# Reading a nanobody interface with fibronectin type-III domain containing protein 3a

The target is a domain of fibronectin type-III domain containing protein 3a, from an amniote. Fibronectin type-III domains fold as compact sandwiches of β-strands.

Target sequence: GSSGSSGVVEFTTCPDKPGIPVKPSVKGKIHSHSFKITWDPPKDNGGATINKYVVEMAEGSNGNKWEMIYSGATREHLCDRLNPGCFYRLRVYCISDGGQSAVSESLLVQTPAVSGPSSG

Starting nanobody (VHH): QVQLVETGGGLVQAGGSLRLSCAASGSTSSDYYMGWFRQAPGKEREFVATISWSGRYTYYADSVKGRFTISRDNGKNMVYLQMHSLKPEDTAIYYCAAKDSYKYGNYDDMNYWGQGTQVTVSS

Predicted starting complex, target first:
Amino acid sequence: GSSGSSGVVEFTTCPDKPGIPVKPSVKGKIHSHSFKITWDPPKDNGGATINKYVVEMAEGSNGNKWEMIYSGATREHLCDRLNPGCFYRLRVYCISDGGQSAVSESLLVQTPAVSGPSSG
Amino acid sequence: QVQLVETGGGLVQAGGSLRLSCAASGSTSSDYYMGWFRQAPGKEREFVATISWSGRYTYYADSVKGRFTISRDNGKNMVYLQMHSLKPEDTAIYYCAAKDSYKYGNYDDMNYWGQGTQVTVSS
Repeated sequence: GSSGSSGVVEFTTCPDKPGIPVKPSVKGKIHSHSFKITWDPPKDNGGATINKYVVEMAEGSNGNKWEMIYSGATREHLCDRLNPGCFYRLRVYCISDGGQSAVSESLLVQTPAVSGPSSG
Repeated sequence: QVQLVETGGGLVQAGGSLRLSCAASGSTSSDYYMGWFRQAPGKEREFVATISWSGRYTYYADSVKGRFTISRDNGKNMVYLQMHSLKPEDTAIYYCAAKDSYKYGNYDDMNYWGQGTQVTVSS
């Protein structure tokens, strides 16, 4: 075939990895078993639209065993089925045609303890 | 360090079912985000399904949603892919893969891979 290095190489169609999203923040009230978080898109998308965001969560104030709890296009997520009186760490990254960003700074959230049934 | 061995592949008629198994050894499977990937002849390897270390959170490629189910049994160090309503387009080598849940960053870059098991769906 022809030479592998033709004079037409399209680097502008190869976007870079997107930038790191800002640390997520709590939206609304923190409930004993749930809370909602929101986050902003990265400042630099690397030249491609963001296809999705991934949220990871680890239990414990120093928790480091991560689970992917959300993968989708919207920039908010209800973290539910949580234990009351517990700490959770949350972080986000994003994915575009240019690849995967690094993870954000972690948000630390504490769910309130349940009020006992007698305290209503 | 973790070794992954897939079993359960074979020849099946379209519309049929198979269950793939992935045995993890050398480490505790519950430390790993696990997944299934597949590669058809002449194509790039593609994502099929993943499951978090606890088993609580699962994700699927659009092409398999509603037909395939990933699950795990951490007591047995096993991950499964239950496949229903198989199509000729599902013909591929299926790979089990793992990524350490204590690390973060690039989830599309799995750390450990099995040798694969062939699934062939005849029309």

Numbering runs sequentially along each chain and follows no antibody scheme. The site on the target includes a stretch of strand from E67 to S71, the strand residues E56, R91 and Y93, and the loop residues N64, K65, W66, R81 and Q100. The nanobody meets it with its three binding loops. CDR1 lies near target K65 and M68, CDR2 follows the E67 to S71 stretch, and CDR3 reaches from the N64 loop across to Y93 and Q100.

Every structure here is a computer prediction, and every effect on binding is a judgement drawn from the predicted interface, with nothing measured. Each step makes one substitution in the parent sequence, meaning the best design up to that point.

## 1. Y57→K

Problem: Binder Y57 is an aromatic residue in CDR2. What happens when it becomes a flexible, positively charged lysine?

Solution: The modelled interface deteriorates sharply. In the parent sequence, Y57 rests against target E67, M68 and I69, whereas the lysine variant cannot be placed reliably on the target. A lysine might seem a good partner for the acidic E67, but the result suggests that the broad face of the ring matters more than a possible charge pair. Y57 stays.

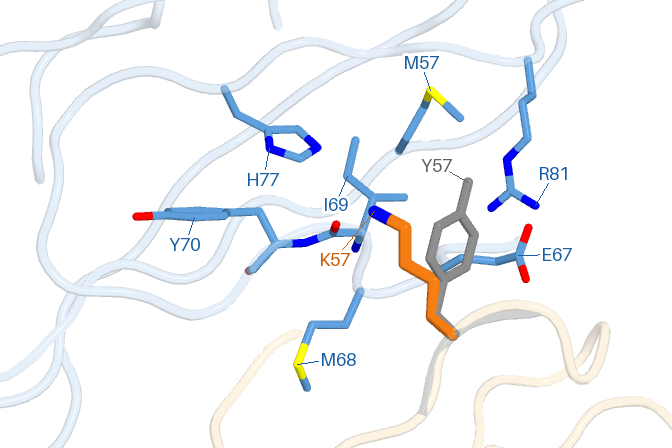
Y57→K is laid onto the earlier design's pose, with the old side chain in gray, the new one in orange and target residues, including E67, M68 and I69, in blue. Each close-up shows one of several predicted models, with close polar atoms joined by dashes; some don't hold up in repeat predictions, and the text doesn't count them.

## 2. Y104→V

Problem: How does the design fare when Y104, in the binder's CDR3, shrinks to valine?

Solution: It is predicted to bind better. The tyrosine lies against target R91, while the valine touches target V103 instead. A short, branched hydrocarbon is a natural partner for another valine, so a neater nonpolar fit is a plausible reason. Y104→V joins the parent sequence.

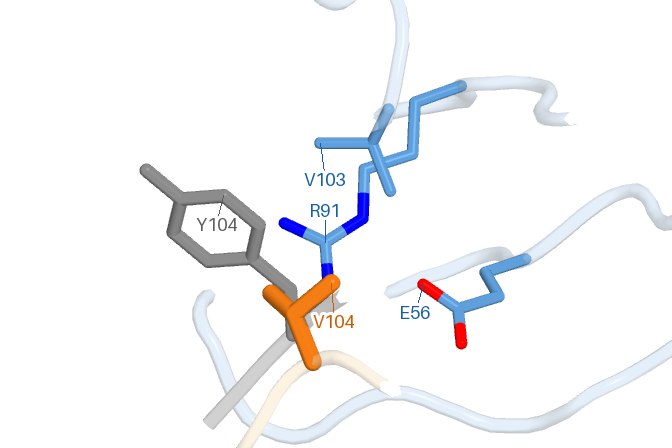
Y104→V is shown with target E56, R91 and V103.

## 3. G105→R

Problem: Binder G105, also in CDR3, has no side chain. What follows from putting arginine there?

Solution: Computed binding drops steeply. The glycine only grazes target E56, Y93 and Q100, and with arginine no dependable arrangement of the complex emerges. Although E56 offers a negative charge, target R91 is also nearby, and a long cationic side chain may be hard to accommodate on this mixed surface. The parent sequence keeps G105.

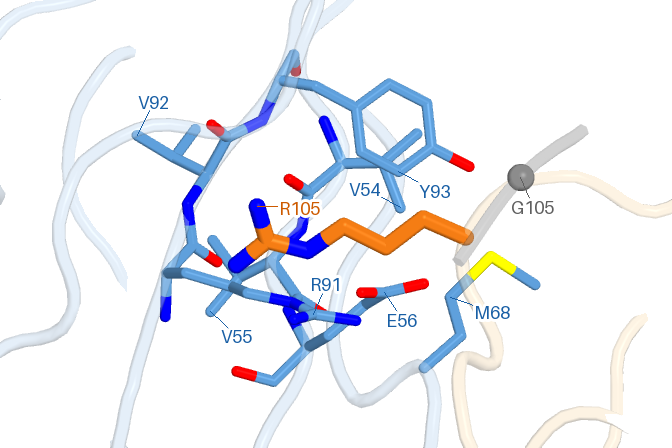
G105→R is laid onto the earlier design's pose, near target E56, M68, R91 and Y93.

## 4. D31→Y

Problem: What is the effect of exchanging D31, in the binder's CDR1, for tyrosine?

Solution: The variant is predicted to bind far worse. D31 forms a salt bridge with target K65, which a neutral tyrosine cannot reproduce. The variant has no trustworthy placement, so its contacts cannot be read, but the missing charge pair is a likely cause, perhaps along with the added bulk. D31 is retained.

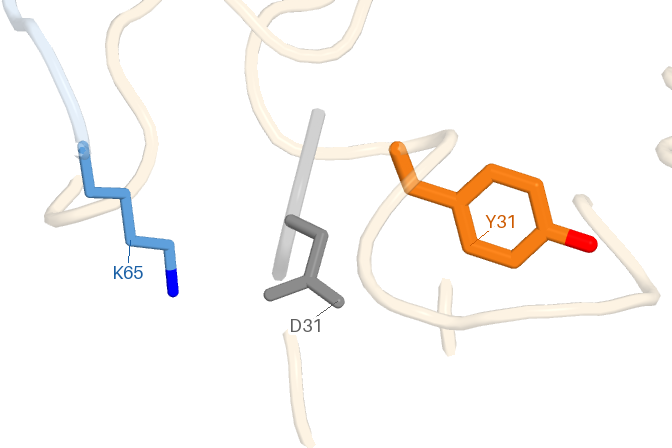
D31→Y is laid onto the earlier design's pose beside target K65.

## 5. S52→G

Problem: Glycine replaces S52 in the binder's CDR2. How does the interface respond?

Solution: The modelled interface improves. The serine touches target E67 and hydrogen-bonds to it, while the glycine hardly reaches it. However, the backbone of neighbouring binder W53 gains a hydrogen bond to E67. Removing the side chain may let the glutamate settle against the loop's main chain, so a lost contact need not be a net loss. S52→G is carried forward with Y104→V.

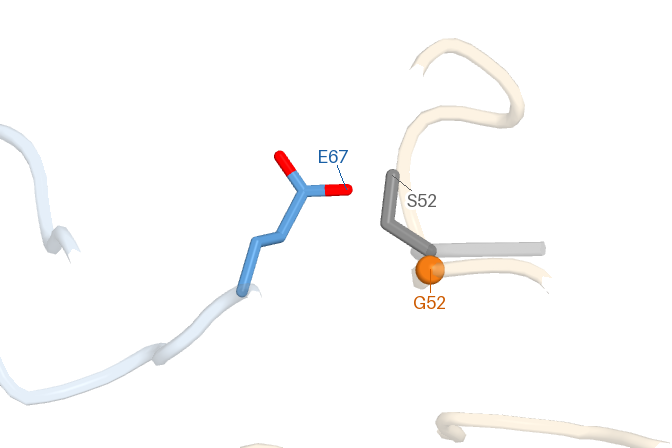
S52→G is shown with target E67.

## 6. Y107→I

Problem: What happens when isoleucine takes the place of binder Y107 in CDR3?

Solution: Computed binding is essentially unchanged. Y107 hydrogen-bonds to target E56 and lies against both E56 and M68, whereas isoleucine keeps only the M68 contact. This suggests that the tyrosine's bond to E56 adds little here and that a nonpolar group beside the methionine is enough. With no gain, the substitution is not adopted.

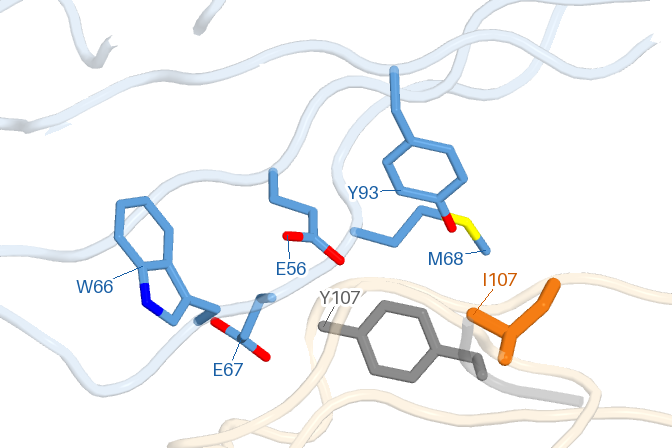
Y107→I is shown with target E56, W66, E67, M68 and Y93.

## 7. Y59→F

Problem: Changing binder Y59 to phenylalanine removes a hydroxyl from CDR2. Which way, if any, does the prediction move?

Solution: Computed binding goes up. In the parent sequence, Y59 hydrogen-bonds to the backbone of target M68 and Y70 and leans on M68. Phenylalanine gives up those bonds but lies along M68, I69, Y70 and S71. Without a hydroxyl to position and satisfy, the ring is probably freer to settle over the strand. Y59→F enters the parent sequence alongside S52→G and Y104→V.

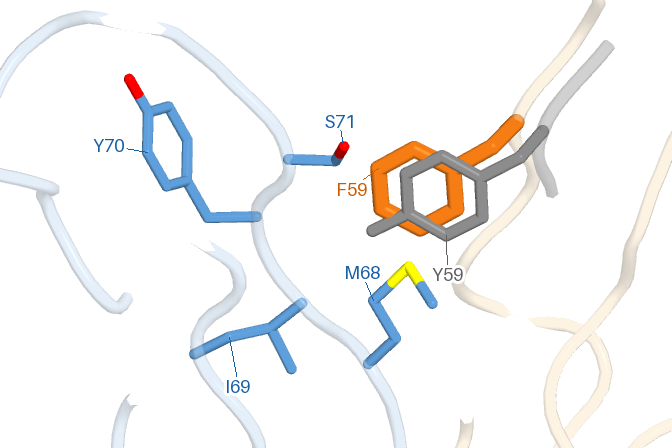
Y59→F is shown with target M68, I69, Y70 and S71.

## 8. G105→D

Problem: How does a short, negatively charged aspartate do in place of binder G105?

Solution: The modelled interface deteriorates. In the current parent sequence, the backbone of G105 hydrogen-bonds to target E56, but aspartate holds no consistent contact. Its neighbours shift too: binder V104 leaves target Y93 and V103, and binder N106 no longer rests on target Q100, which binder Y107 now touches. Repulsion from E56 may push this part of CDR3 away. G105 stays.

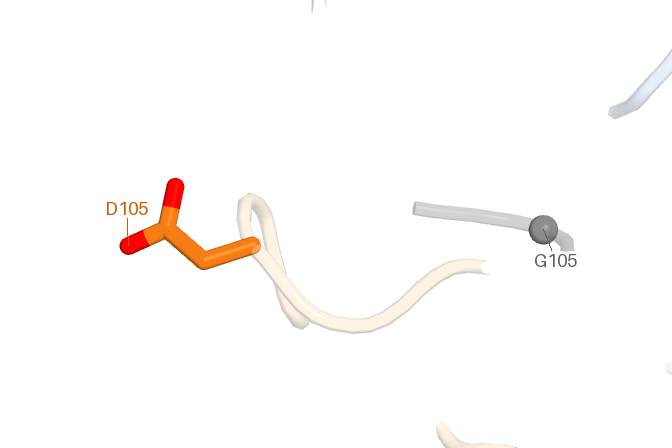
G105→D is shown with the old binder laid onto the new pose and no target residue close enough to draw.

## 9. Y57→L

Problem: Leucine is hydrophobic but has no ring. What does it do in place of binder Y57?

Solution: Predicted binding falls a long way. Y57 sits against target E67 and I69, and the leucine variant finds no reliable position on the target. Since lysine and leucine both fare so badly, an unwanted charge cannot be the whole explanation. The position seems to need something tyrosine supplies, most likely its flat ring, and Y57 is kept.

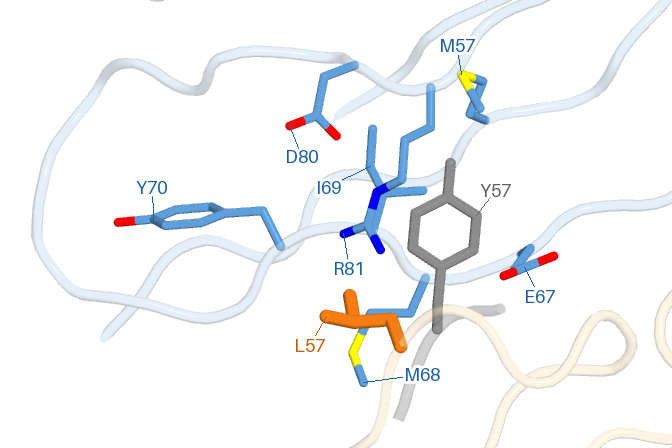
Y57→L is shown among target residues including E67, M68, I69 and R81.

## 10. Y102→H

Problem: What results from replacing Y102, in the binder's CDR3, with histidine?

Solution: The design is predicted to bind about as well as before. Both residues lie against target N64 and K65, so the smaller, more polar ring appears to cover this loop adequately. The parent sequence remains as it is.

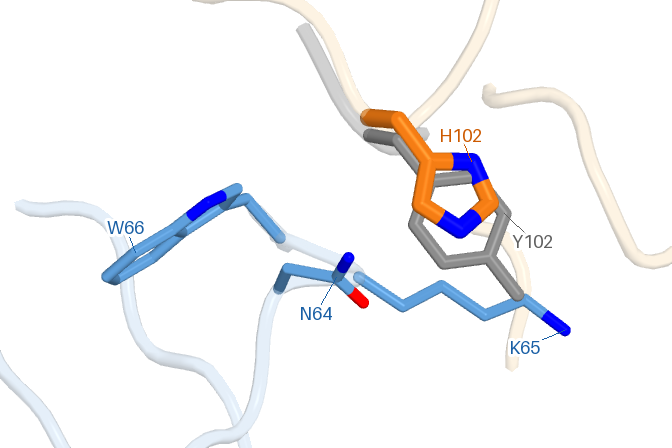
Y102→H is shown with target N64, K65 and W66.

## 11. N106→L

Problem: Binder N106 in CDR3 becomes leucine, which is similar in size but nonpolar. What is the outcome?

Solution: Computed binding holds level. N106 touches target Q100 and hydrogen-bonds to it. L106 instead lies against target E56, W66 and E67, with its backbone bonding to E56 and Y93. Binder Y107 gains contact with target K52 and V54 and a backbone hydrogen bond to Y93. Meanwhile, binder V104 loses target Y93, and binder G105 loses its bond to E56. The gains and losses of this rearrangement seem to cancel, and N106 is kept.

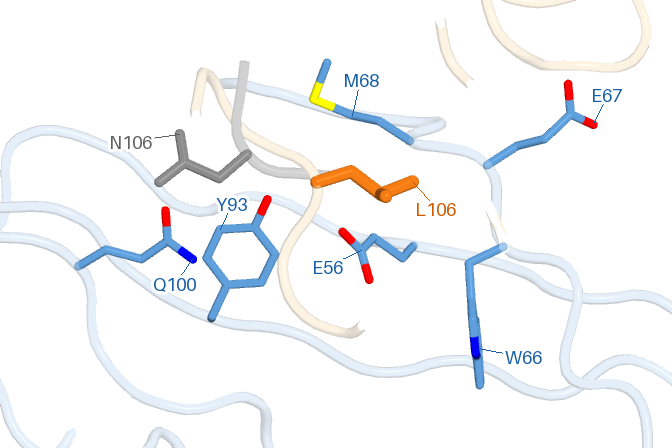
N106→L is shown with target residues including E56, W66, E67, Y93 and Q100.

## 12. K103→W

Problem: How does a bulky tryptophan fare in place of K103 in the binder's CDR3?

Solution: The variant is predicted to bind worse. K103 only brushes target E56, W66 and R91. W103 makes a backbone hydrogen bond to R91, and binder Y107 gains a hydrogen bond to target E56 and contact with E56 and Y93. Binder V104, however, comes away from Y93. That loss may contribute, but the contacts do not clearly explain the decline. K103 stays.

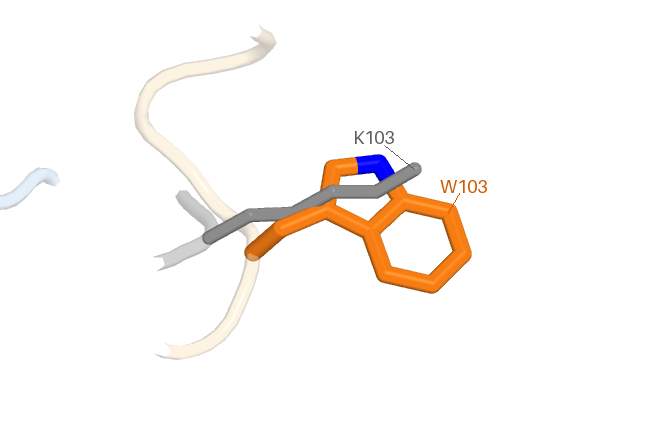
K103→W is shown with no target residue close enough to draw.

## 13. Y102→P

Problem: What happens when binder Y102 becomes proline?

Solution: Computed binding goes down. The tyrosine covers target N64 and K65, while proline merely skims N64. The main-chain hydrogen bond between binder S101 and target W66 disappears, as do the bond from the backbone of binder S30 to K65 and the contact of binder V104 with Y93.

Binder Y33 and W53 gain hydrogen bonds to the backbone of W66, and Y33 meets target E67, but these apparently do not compensate. Because histidine is tolerated here, proline's restricted backbone and lack of an aromatic face are the likely problems. Y102 is retained.

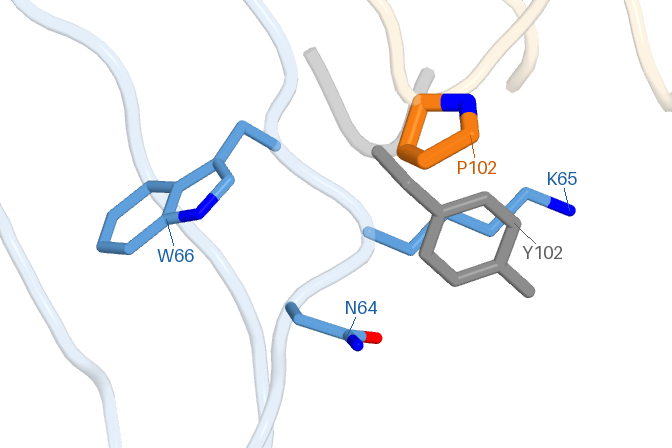
Y102→P is shown with target N64, K65 and W66.

## 14. G105→Y

Problem: What does a large, uncharged tyrosine do in place of binder G105?

Solution: The modelled interface is neither better nor worse. Y105 keeps the backbone hydrogen bond to target E56, adds backbone bonds to Y93 and Q100, and rests on M68. Binder Y33 also gains hydrogen bonds to target E56 and the backbone of W66, plus contact with E67. Why these additions bring no benefit is unclear. Still, a large residue can fit, which suggests that arginine and aspartate suffer more from their charge than from their size. The parent sequence keeps glycine.

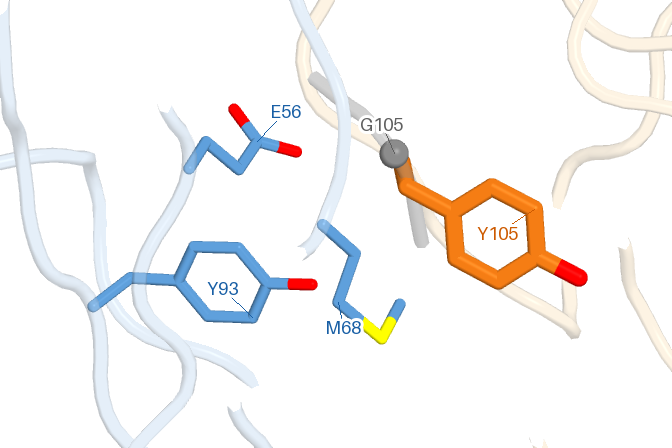
G105→Y is shown with target E56, M68 and Y93.

## 15. R56→W

Problem: Tryptophan replaces the positively charged R56 in the binder's CDR2. How does the prediction change?

Solution: The modelled interface deteriorates. R56 lies against target R81 and hydrogen-bonds to its backbone, despite their like charges. Tryptophan removes the charge conflict and still touches R81, but it lacks the hydrogen bond. In CDR3, binder V104 also loses target Y93, and binder G105 loses its bond to target E56. The arginine's hydrogen bond may be worth more than the repulsion costs, although the CDR3 losses could also matter. R56 stays.

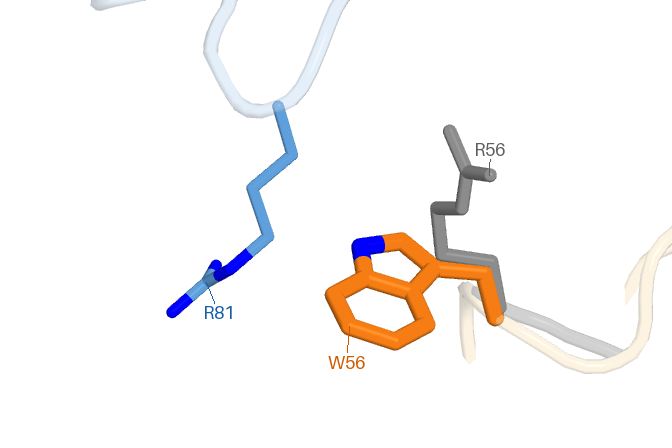
R56→W is shown with target R81.

## What this target wants from a binder

The best design overall carries S52→G, Y59→F and Y104→V. It is predicted to bind far better than the starting nanobody, and its interface is modelled with confidence.

Final sequence: QVQLVETGGGLVQAGGSLRLSCAASGSTSSDYYMGWFRQAPGKEREFVATIGWSGRYTFYADSVKGRFTISRDNGKNMVYLQMHSLKPEDTAIYYCAAKDSYKVGNYDDMNYWGQGTQVTVSS

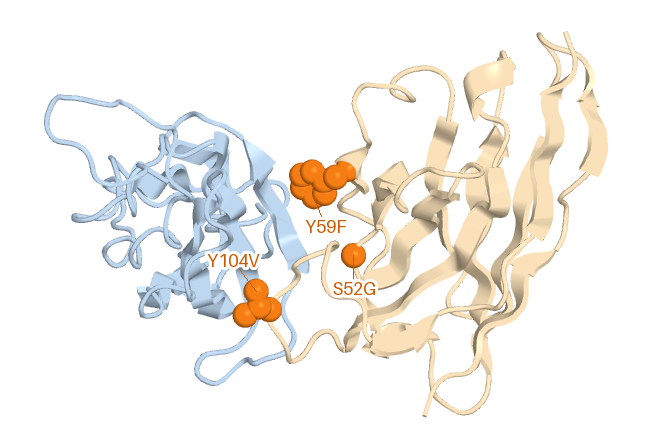
The whole final complex is shown with the target in pale blue, the binder in pale orange and the side chains that differ from the start as orange spheres.

Along the target strand from E67 to S71, the predictions favor aromatic rings in CDR2: tyrosine at binder position 57, against E67 and I69, and phenylalanine at 59, spanning M68 to S71. They also favor glycine at 52, with target E67 held by hydrogen bonds from binder W53 and S54. Arginine at 56, bonded to the backbone of target R81, is preferred over tryptophan.

At the target loop from N64 to W66, the favored design pairs an acidic binder D31 with K65, keeps the main-chain bond from binder S101 to W66, and has an aromatic ring at 102, where histidine serves about as well as tyrosine. Further along CDR3, the predictions prefer a compact valine at 104, against target Y93 and V103, and an uncharged residue at 105 whose backbone can reach target E56. Binder positions 106 and 107 accept leucine and isoleucine respectively, without predicted gain.

The changes to avoid most, according to the predictions, are lysine or leucine at binder position 57, tyrosine at 31 and arginine at 105. Aspartate at 105, proline at 102 and tryptophan at 56 or 103 also lower computed binding. On this surface, the predictions favor side chains that fit closely over those that simply add bulk or contacts.